An aspartate on an exposed strand is the most distinctive residue of this binding site, a negative charge set among mostly hydrophobic neighbours. It belongs to our target, a bacterial YgiT-type zinc finger domain-containing protein, and the binder facing it is a 121-residue nanobody. Every structure and binding change described here is a computer prediction, not an experimental observation.

The target sequence is: MKITKSHNLCPLCGGTKKKGKTIFAVDLGFGVVVVREVPATVCSQCGADWIGDSVAKKLEKIVEEARKRHNLVEVMSLSK

The starting nanobody is: QVQLQESGGGLVQAGGSLRLSCAASRSIDSIFAMNWYRQPPGMQRELVATILNDGKIYYADSVKGRFTISRDRARNTVYLQMNSLKPEDTGVYYCNALEIDRVYPELYEYWGQGTQVTVSS

The two are predicted to dock like this:
Amino acid sequence: MKITKSHNLCPLCGGTKKKGKTIFAVDLGFGVVVVREVPATVCSQCGADWIGDSVAKKLEKIVEEARKRHNLVEVMSLSK
Amino acid sequence: QVQLQESGGGLVQAGGSLRLSCAASRSIDSIFAMNWYRQPPGMQRELVATILNDGKIYYADSVKGRFTISRDRARNTVYLQMNSLKPEDTGVYYCNALEIDRVYPELYEYWGQGTQVTVSS
């Protein structure tokens, strides 16, 4: 597979990538955390996303706090 | 959009069993999580069991070993087998689904209308 290096093209499906928001979901082994409104670059065709380092650090903190609460399912929004 | 319809509730004596069903109006292949909640009389709704798309299952401590969640993808239905029922299991049981659309993108949450479970001493 030859992957185009253009920032606008998705390397997985060839669709257009755009800056936007995505849904981050992680299984914690005792439950799951879903975070809405996560800044990311998202492929408009297949939905693949790329989350930058600063946002990823925020998500790591959210996950660590969710581990302490030990809830089965949590749904929250990053921008709220 | 997904419509969820619960069934199988009723009156049962302590120690008895019930099986709840949650039928979805379309394929549940895109559903990230199917959940059972319950609302005891005069209390807040609480999560009882979760089944993830990949088949992982989680239970609230109060029901572990007594309740079993399962899924039939061909019938678009999730079940909750409830054994060794106790009076504290009394409440309205709700089916809930979380669907992640990664292209749009959006998180959708769907609720059924609920089914009453009453466990008498």

Residues are numbered sequentially along each chain, not by an antibody scheme. At the start, the binder's CDR2 loop meets that aspartate, Asp27, while CDR1 covers target Ala25, Val32 and Val34. CDR3 reaches target Ile23, Arg36 and the region around Cys46, and the framework rests against target Leu72 and Val73. Each design adds a mutation to the best one so far, the incumbent.

Does the Pro105Tyr variant still hold onto the target as well as before? No, it is predicted to hold on far less well. Pro105, in CDR3, only grazes target Lys21 and Thr22, yet with tyrosine the model finds no reliable complex. Such light contacts hardly explain the loss, so perhaps proline shapes the loop, or the larger ring has no room.

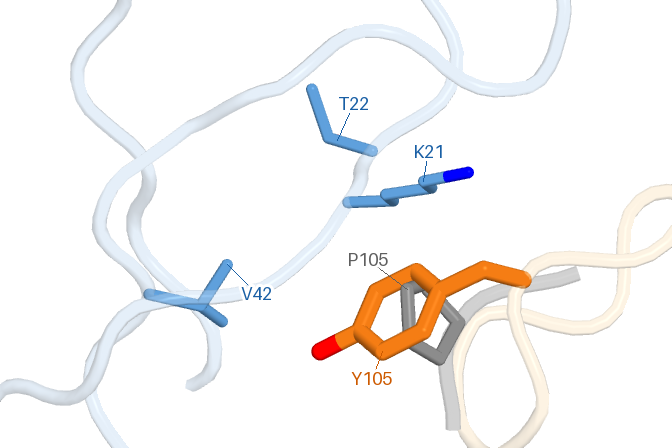
Pro105Tyr is shown with the old side chain in gray, the new one in orange, and target Lys21, Thr22 and Val42 in blue. In every panel, a dashed line is a polar contact in that particular model; the text goes by what most predictions agree on, which may be fewer bonds.

In the computational model, does Phe32Tyr tighten or loosen the complex? It loosens it severely. This CDR1 phenylalanine lies on target Ala25, Val32 and Val34, whereas the tyrosine design cannot be placed with confidence. Tyrosine adds only a hydroxyl, but burying that group on a nonpolar patch probably leaves it crowded or without a hydrogen-bond partner.

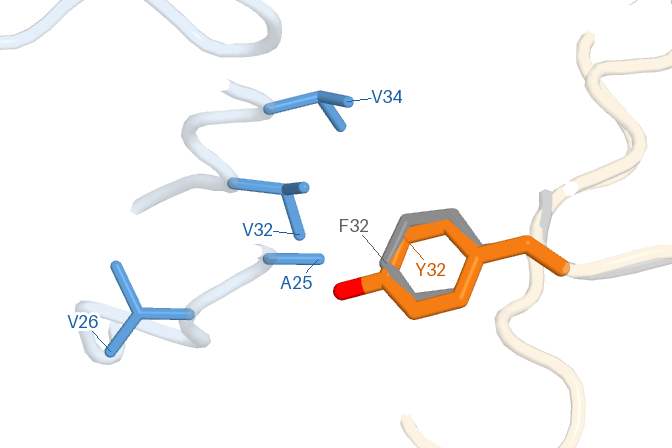
Phe32Tyr is shown beside target Ala25, Val26, Val32 and Val34.

Does Tyr58Asp cost us anything in binding? Yes, a great deal of predicted binding is lost. Tyr58, in CDR2, hydrogen-bonds to target Asp27 and leans on the Gly29, Phe30 and Gly31 loop. The mutant has no convincing bound arrangement, plausibly because aspartate removes that packing surface and brings a second negative charge toward Asp27.

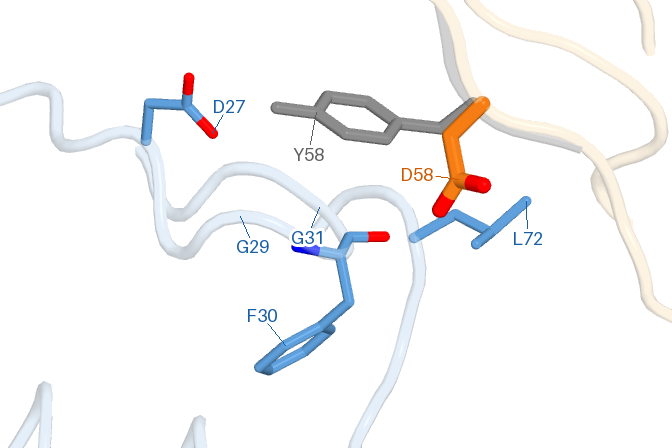
Tyr58Asp is overlaid on the earlier design's pose, near target Asp27, Gly29, Phe30 and Gly31.

Does Leu98His affect how the nanobody binds? It seems to: computed binding weakens sharply. Leu98, in CDR3, just brushes target Val73 and Val75, and histidine leaves the docking uncertain. A polar ring may sit badly in these greasy surroundings or disturb the base of the loop.

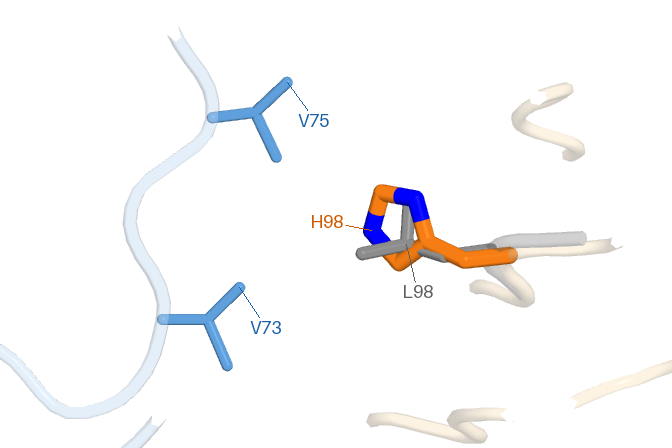
Leu98His is overlaid on the earlier design's pose, beside target Val73 and Val75.

Is the Tyr59Gly variant expected to keep, gain or lose binding? It is likely to gain, and it becomes the incumbent. This CDR2 position skims target Leu72 both before and after the mutation. The new contacts appear elsewhere, as binder Leu52 settles on target Val32 and binder Pro105 on target Lys21. Removing the ring, or freeing the backbone, may let the nanobody seat itself better.

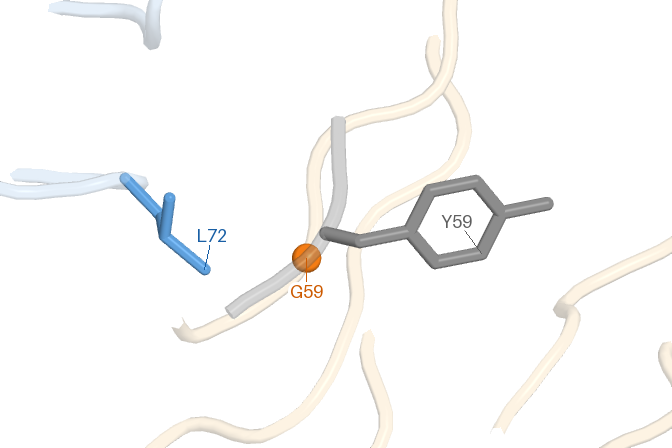
Tyr59Gly is shown next to target Leu72.

Good or bad for binding: Ile100Trp? Very bad, according to the prediction. Ile100 in CDR3 nestles against target Ile23, a pairing of aliphatic side chains, and no dependable complex emerges with tryptophan. The replacement is also hydrophobic, so its bulk and flat shape are the likelier problem.

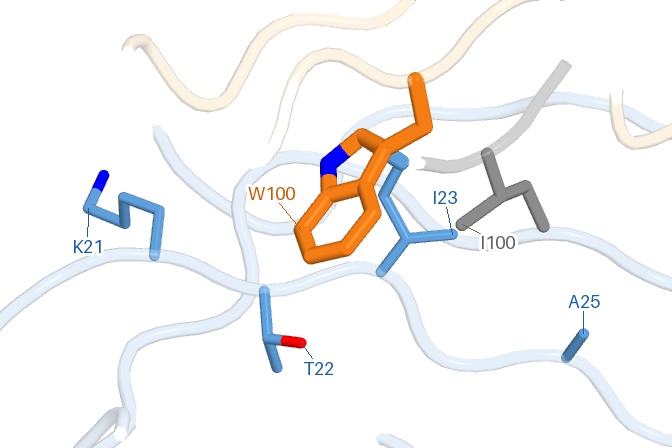
Ile100Trp is shown with target Lys21, Thr22, Ile23 and Ala25.

Does the Tyr58His variant hold on as well as the incumbent? No, its predicted hold is weaker. Histidine keeps the hydrogen bond to target Asp27 and the contacts with Phe30 and Gly31, but loses Gly29. Binder Asp54 also ceases to sit near Asp27, which ought to ease repulsion. The smaller, more polar ring apparently suits this loop less well, even with the hydrogen bond intact.

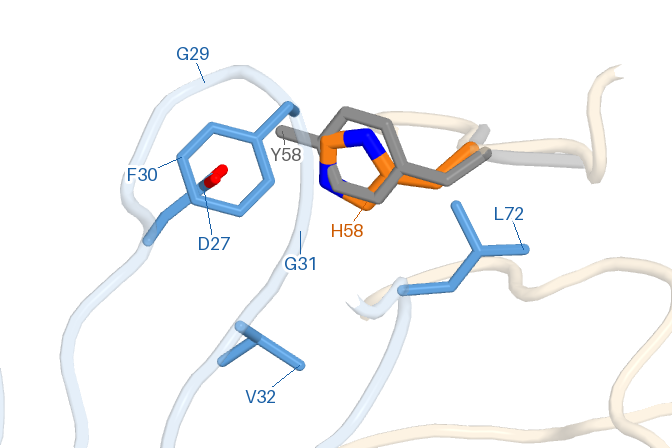
Tyr58His is shown with target Asp27 and the stretch from Gly29 to Val32.

Does Val103Ile tighten or loosen the modelled complex? Neither: it is about unchanged, and the incumbent stays. In CDR3, Val103 touches target Cys46, and the longer isoleucine reaches Gln45 too. Binder Leu107 picks up target Ile23 while binder Pro105 lets go of target Lys21, which looks like an even trade.

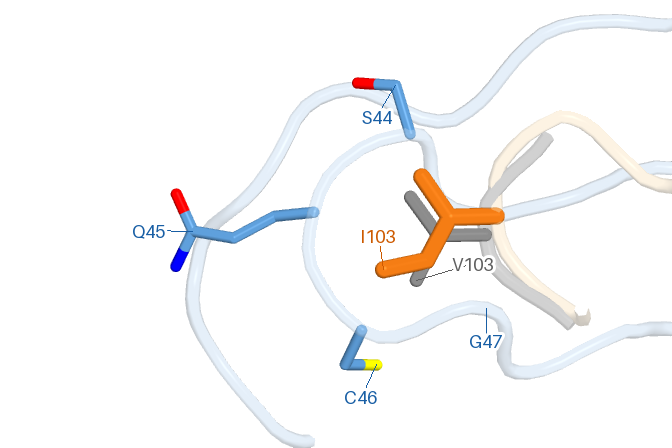
Val103Ile is shown beside target Ser44, Gln45, Cys46 and Gly47.

Does Lys56Ser cost us any binding? There is no clear cost; predicted binding holds, though the mutation is not carried forward. The CDR2 lysine forms a salt bridge with target Asp27, which serine scarcely reaches, and binder Leu52 now moves against that aspartate. The new packing may compensate, or the bridge may be worth little, as is common for charges exposed to water.

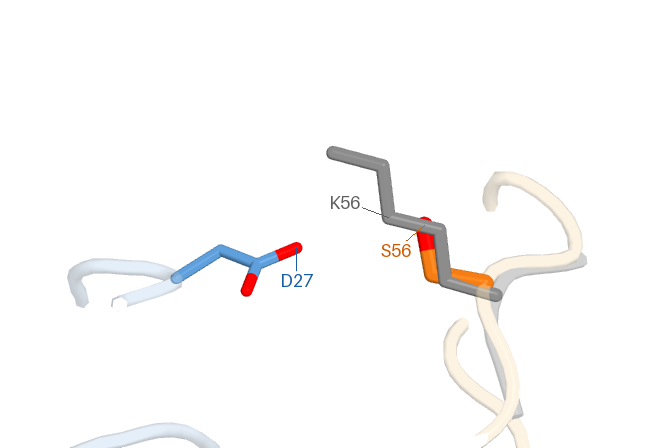
Lys56Ser is shown with target Asp27.

Does Ile100Pro make a difference to binding? It appears to: predicted binding falls steeply. Where isoleucine rests on target Ile23, the proline design has no trustworthy placement. Proline offers less reach and constrains the backbone. Taken with the tryptophan result, this suggests that the position needs something close to isoleucine's shape.

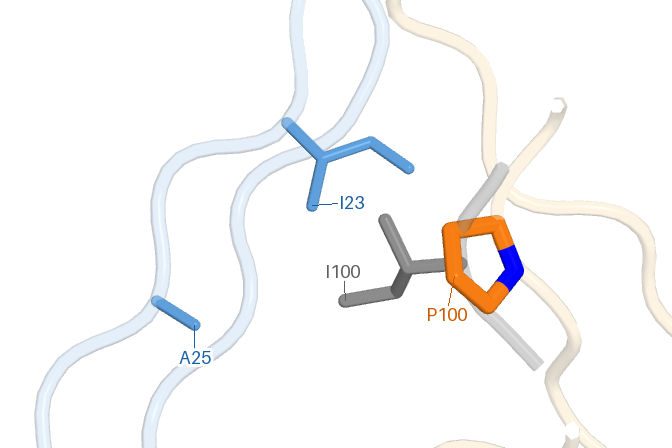
Ile100Pro is shown near target Ile23 and Ala25.

Should we expect Ala33Leu to keep, gain or lose binding? A gain is predicted, and the mutation joins Tyr59Gly in the incumbent. Alanine at this CDR1 position makes no lasting contact with the target, but leucine reaches its Val32. Binder Leu52 also gains contact with target Asp27, while binder Leu107 slips off target Arg36. The benefit probably comes from covering more of the hydrophobic strand that binder Phe32 already uses.

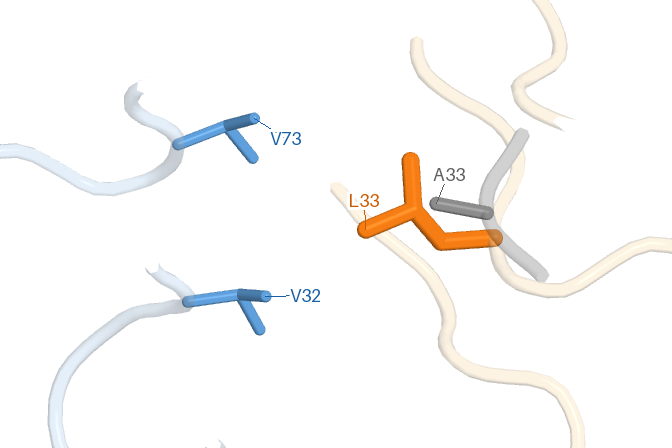
Ala33Leu is shown with target Val32 and Val73.

Is Tyr58Glu good or bad for binding? It is very bad in the model. The incumbent's tyrosine both hydrogen-bonds to and lies against target Asp27, and it covers Gly29 through Gly31. With glutamate, the model cannot settle on a complex. Both acidic replacements have now fared alike, which supports repulsion from Asp27 as a cause.

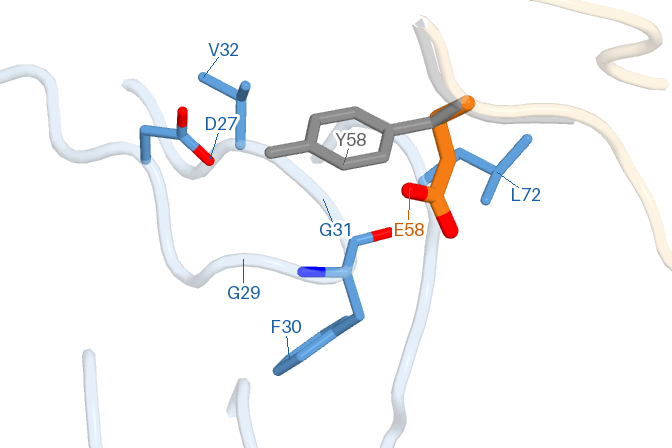
Tyr58Glu is overlaid on the earlier design's pose, near target Asp27, Gly29, Phe30 and Gly31.

Does the Tyr104Asn variant still hold onto the target as well as before? Yes, and it is predicted to hold even better, so the incumbent takes on this mutation too. Neither side chain at this CDR3 position makes a persistent target contact, though binder Leu107 returns to target Arg36. Direct contacts do not explain the gain, which may come from a change in how the loop sits.

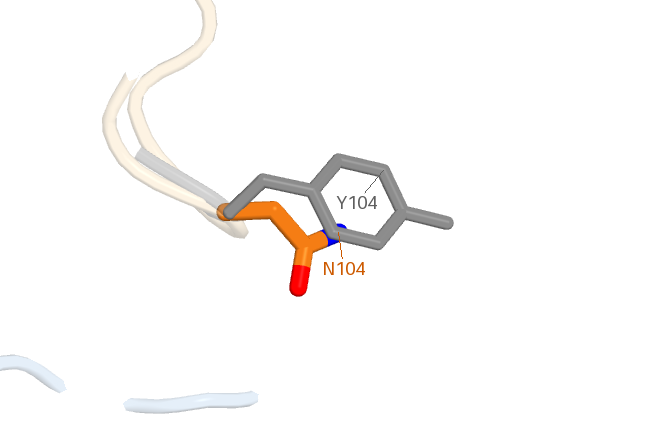
Tyr104Asn is shown with no target residue close enough to draw.

In the model, does Val103Tyr tighten or loosen the complex? It loosens it. Valine touches only target Cys46, while tyrosine spreads over Gln45, Cys46 and Gly47, and binder Leu107 gains target Ile23. However, the salt bridge between binder Glu106 and target Arg36 disappears. Since isoleucine is tolerated here, the much larger ring may be shifting CDR3 at a price the extra packing cannot repay.

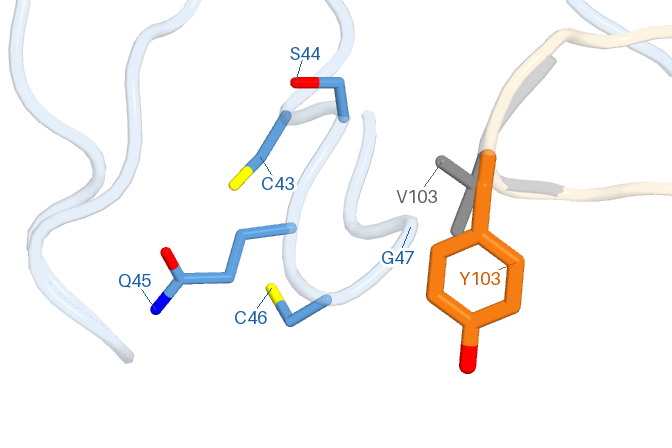
Val103Tyr is shown beside the target stretch from Cys43 to Gly47.

Does Tyr58Met cost us anything? No, computed binding is about the same, and the incumbent keeps its tyrosine. Methionine gives up the contacts with target Asp27 and Gly29, hydrogen bond included, but stays on Phe30 and Gly31. Binder Lys56 fills in, pressing against Asp27 and Gly29 and hydrogen-bonding to the Gly29 backbone, while binder Asp54 is no longer near Asp27. Set beside histidine, this suggests that nonpolar packing matters more here than the hydrogen bond, at least when a neighbour can compensate.

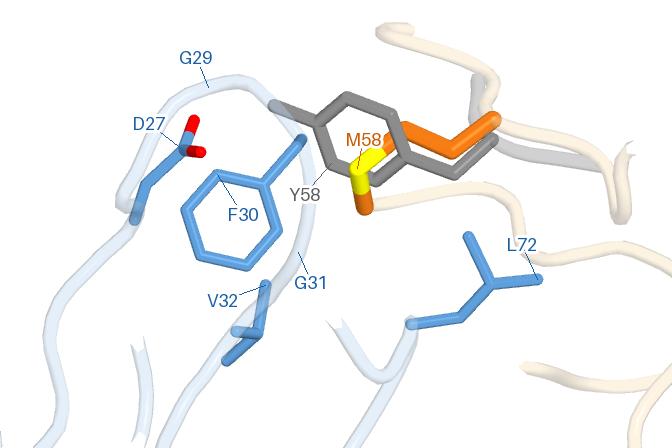
Tyr58Met is shown with target Asp27, Gly29, Phe30 and Gly31.

Does Leu98Val affect binding? It seems to: predicted binding weakens, and leucine stays. The shorter valine loses even the glancing contact with target Val73 and Val75, although binder Leu33 now reaches Val73. With histidine also unfavorable, leucine may supply a combination of size and hydrophobicity that matters more than its sparse contacts suggest.

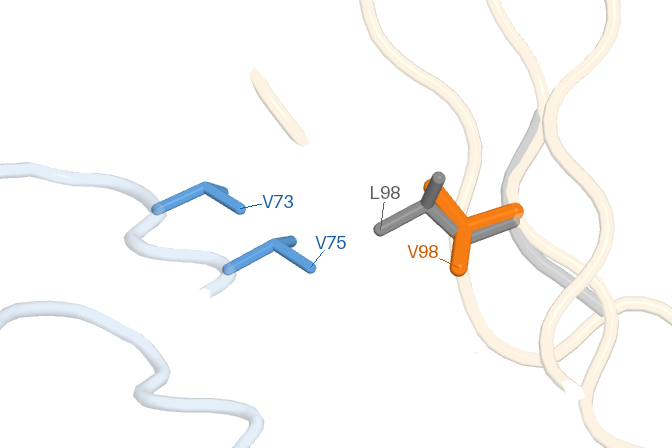
Leu98Val is shown beside target Val73 and Val75.

The best design overall is Ala33Leu + Tyr59Gly + Tyr104Asn. It is predicted to bind far better than the starting nanobody, and its interface is modelled with confidence.

Its sequence is: QVQLQESGGGLVQAGGSLRLSCAASRSIDSIFLMNWYRQPPGMQRELVATILNDGKIYGADSVKGRFTISRDRARNTVYLQMNSLKPEDTGVYYCNALEIDRVNPELYEYWGQGTQVTVSS

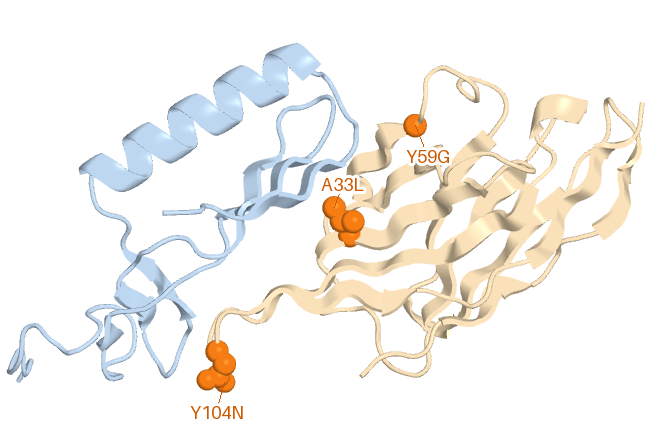
The whole final complex is shown with the target in pale blue, the binder in pale orange, and the side chains that differ from the start as orange spheres.

For this target, the predictions favor closely fitted hydrophobic side chains. Binder Phe32 and Leu33 cover the patch around target Val32, binder Ile100 meets target Ile23, and binder Leu98 sits beside target Val73 and Val75. Binder position 58 does best with tyrosine or methionine against target Phe30 and Gly31, and position 103 with valine or isoleucine at target Cys46. The salt bridge from binder Lys56 to target Asp27 looks dispensable, whereas the one from binder Glu106 to target Arg36 may be worth protecting, though no mutation tests it directly.

At the binder's margins, the predictions favor glycine at 59, asparagine at 104 and proline at 105, perhaps for how they position the loops. They argue against an acid at 58, histidine at 58 or 98, valine at 98, an added hydroxyl at 32, proline at 100, and large aromatic rings at 100, 103 or 105.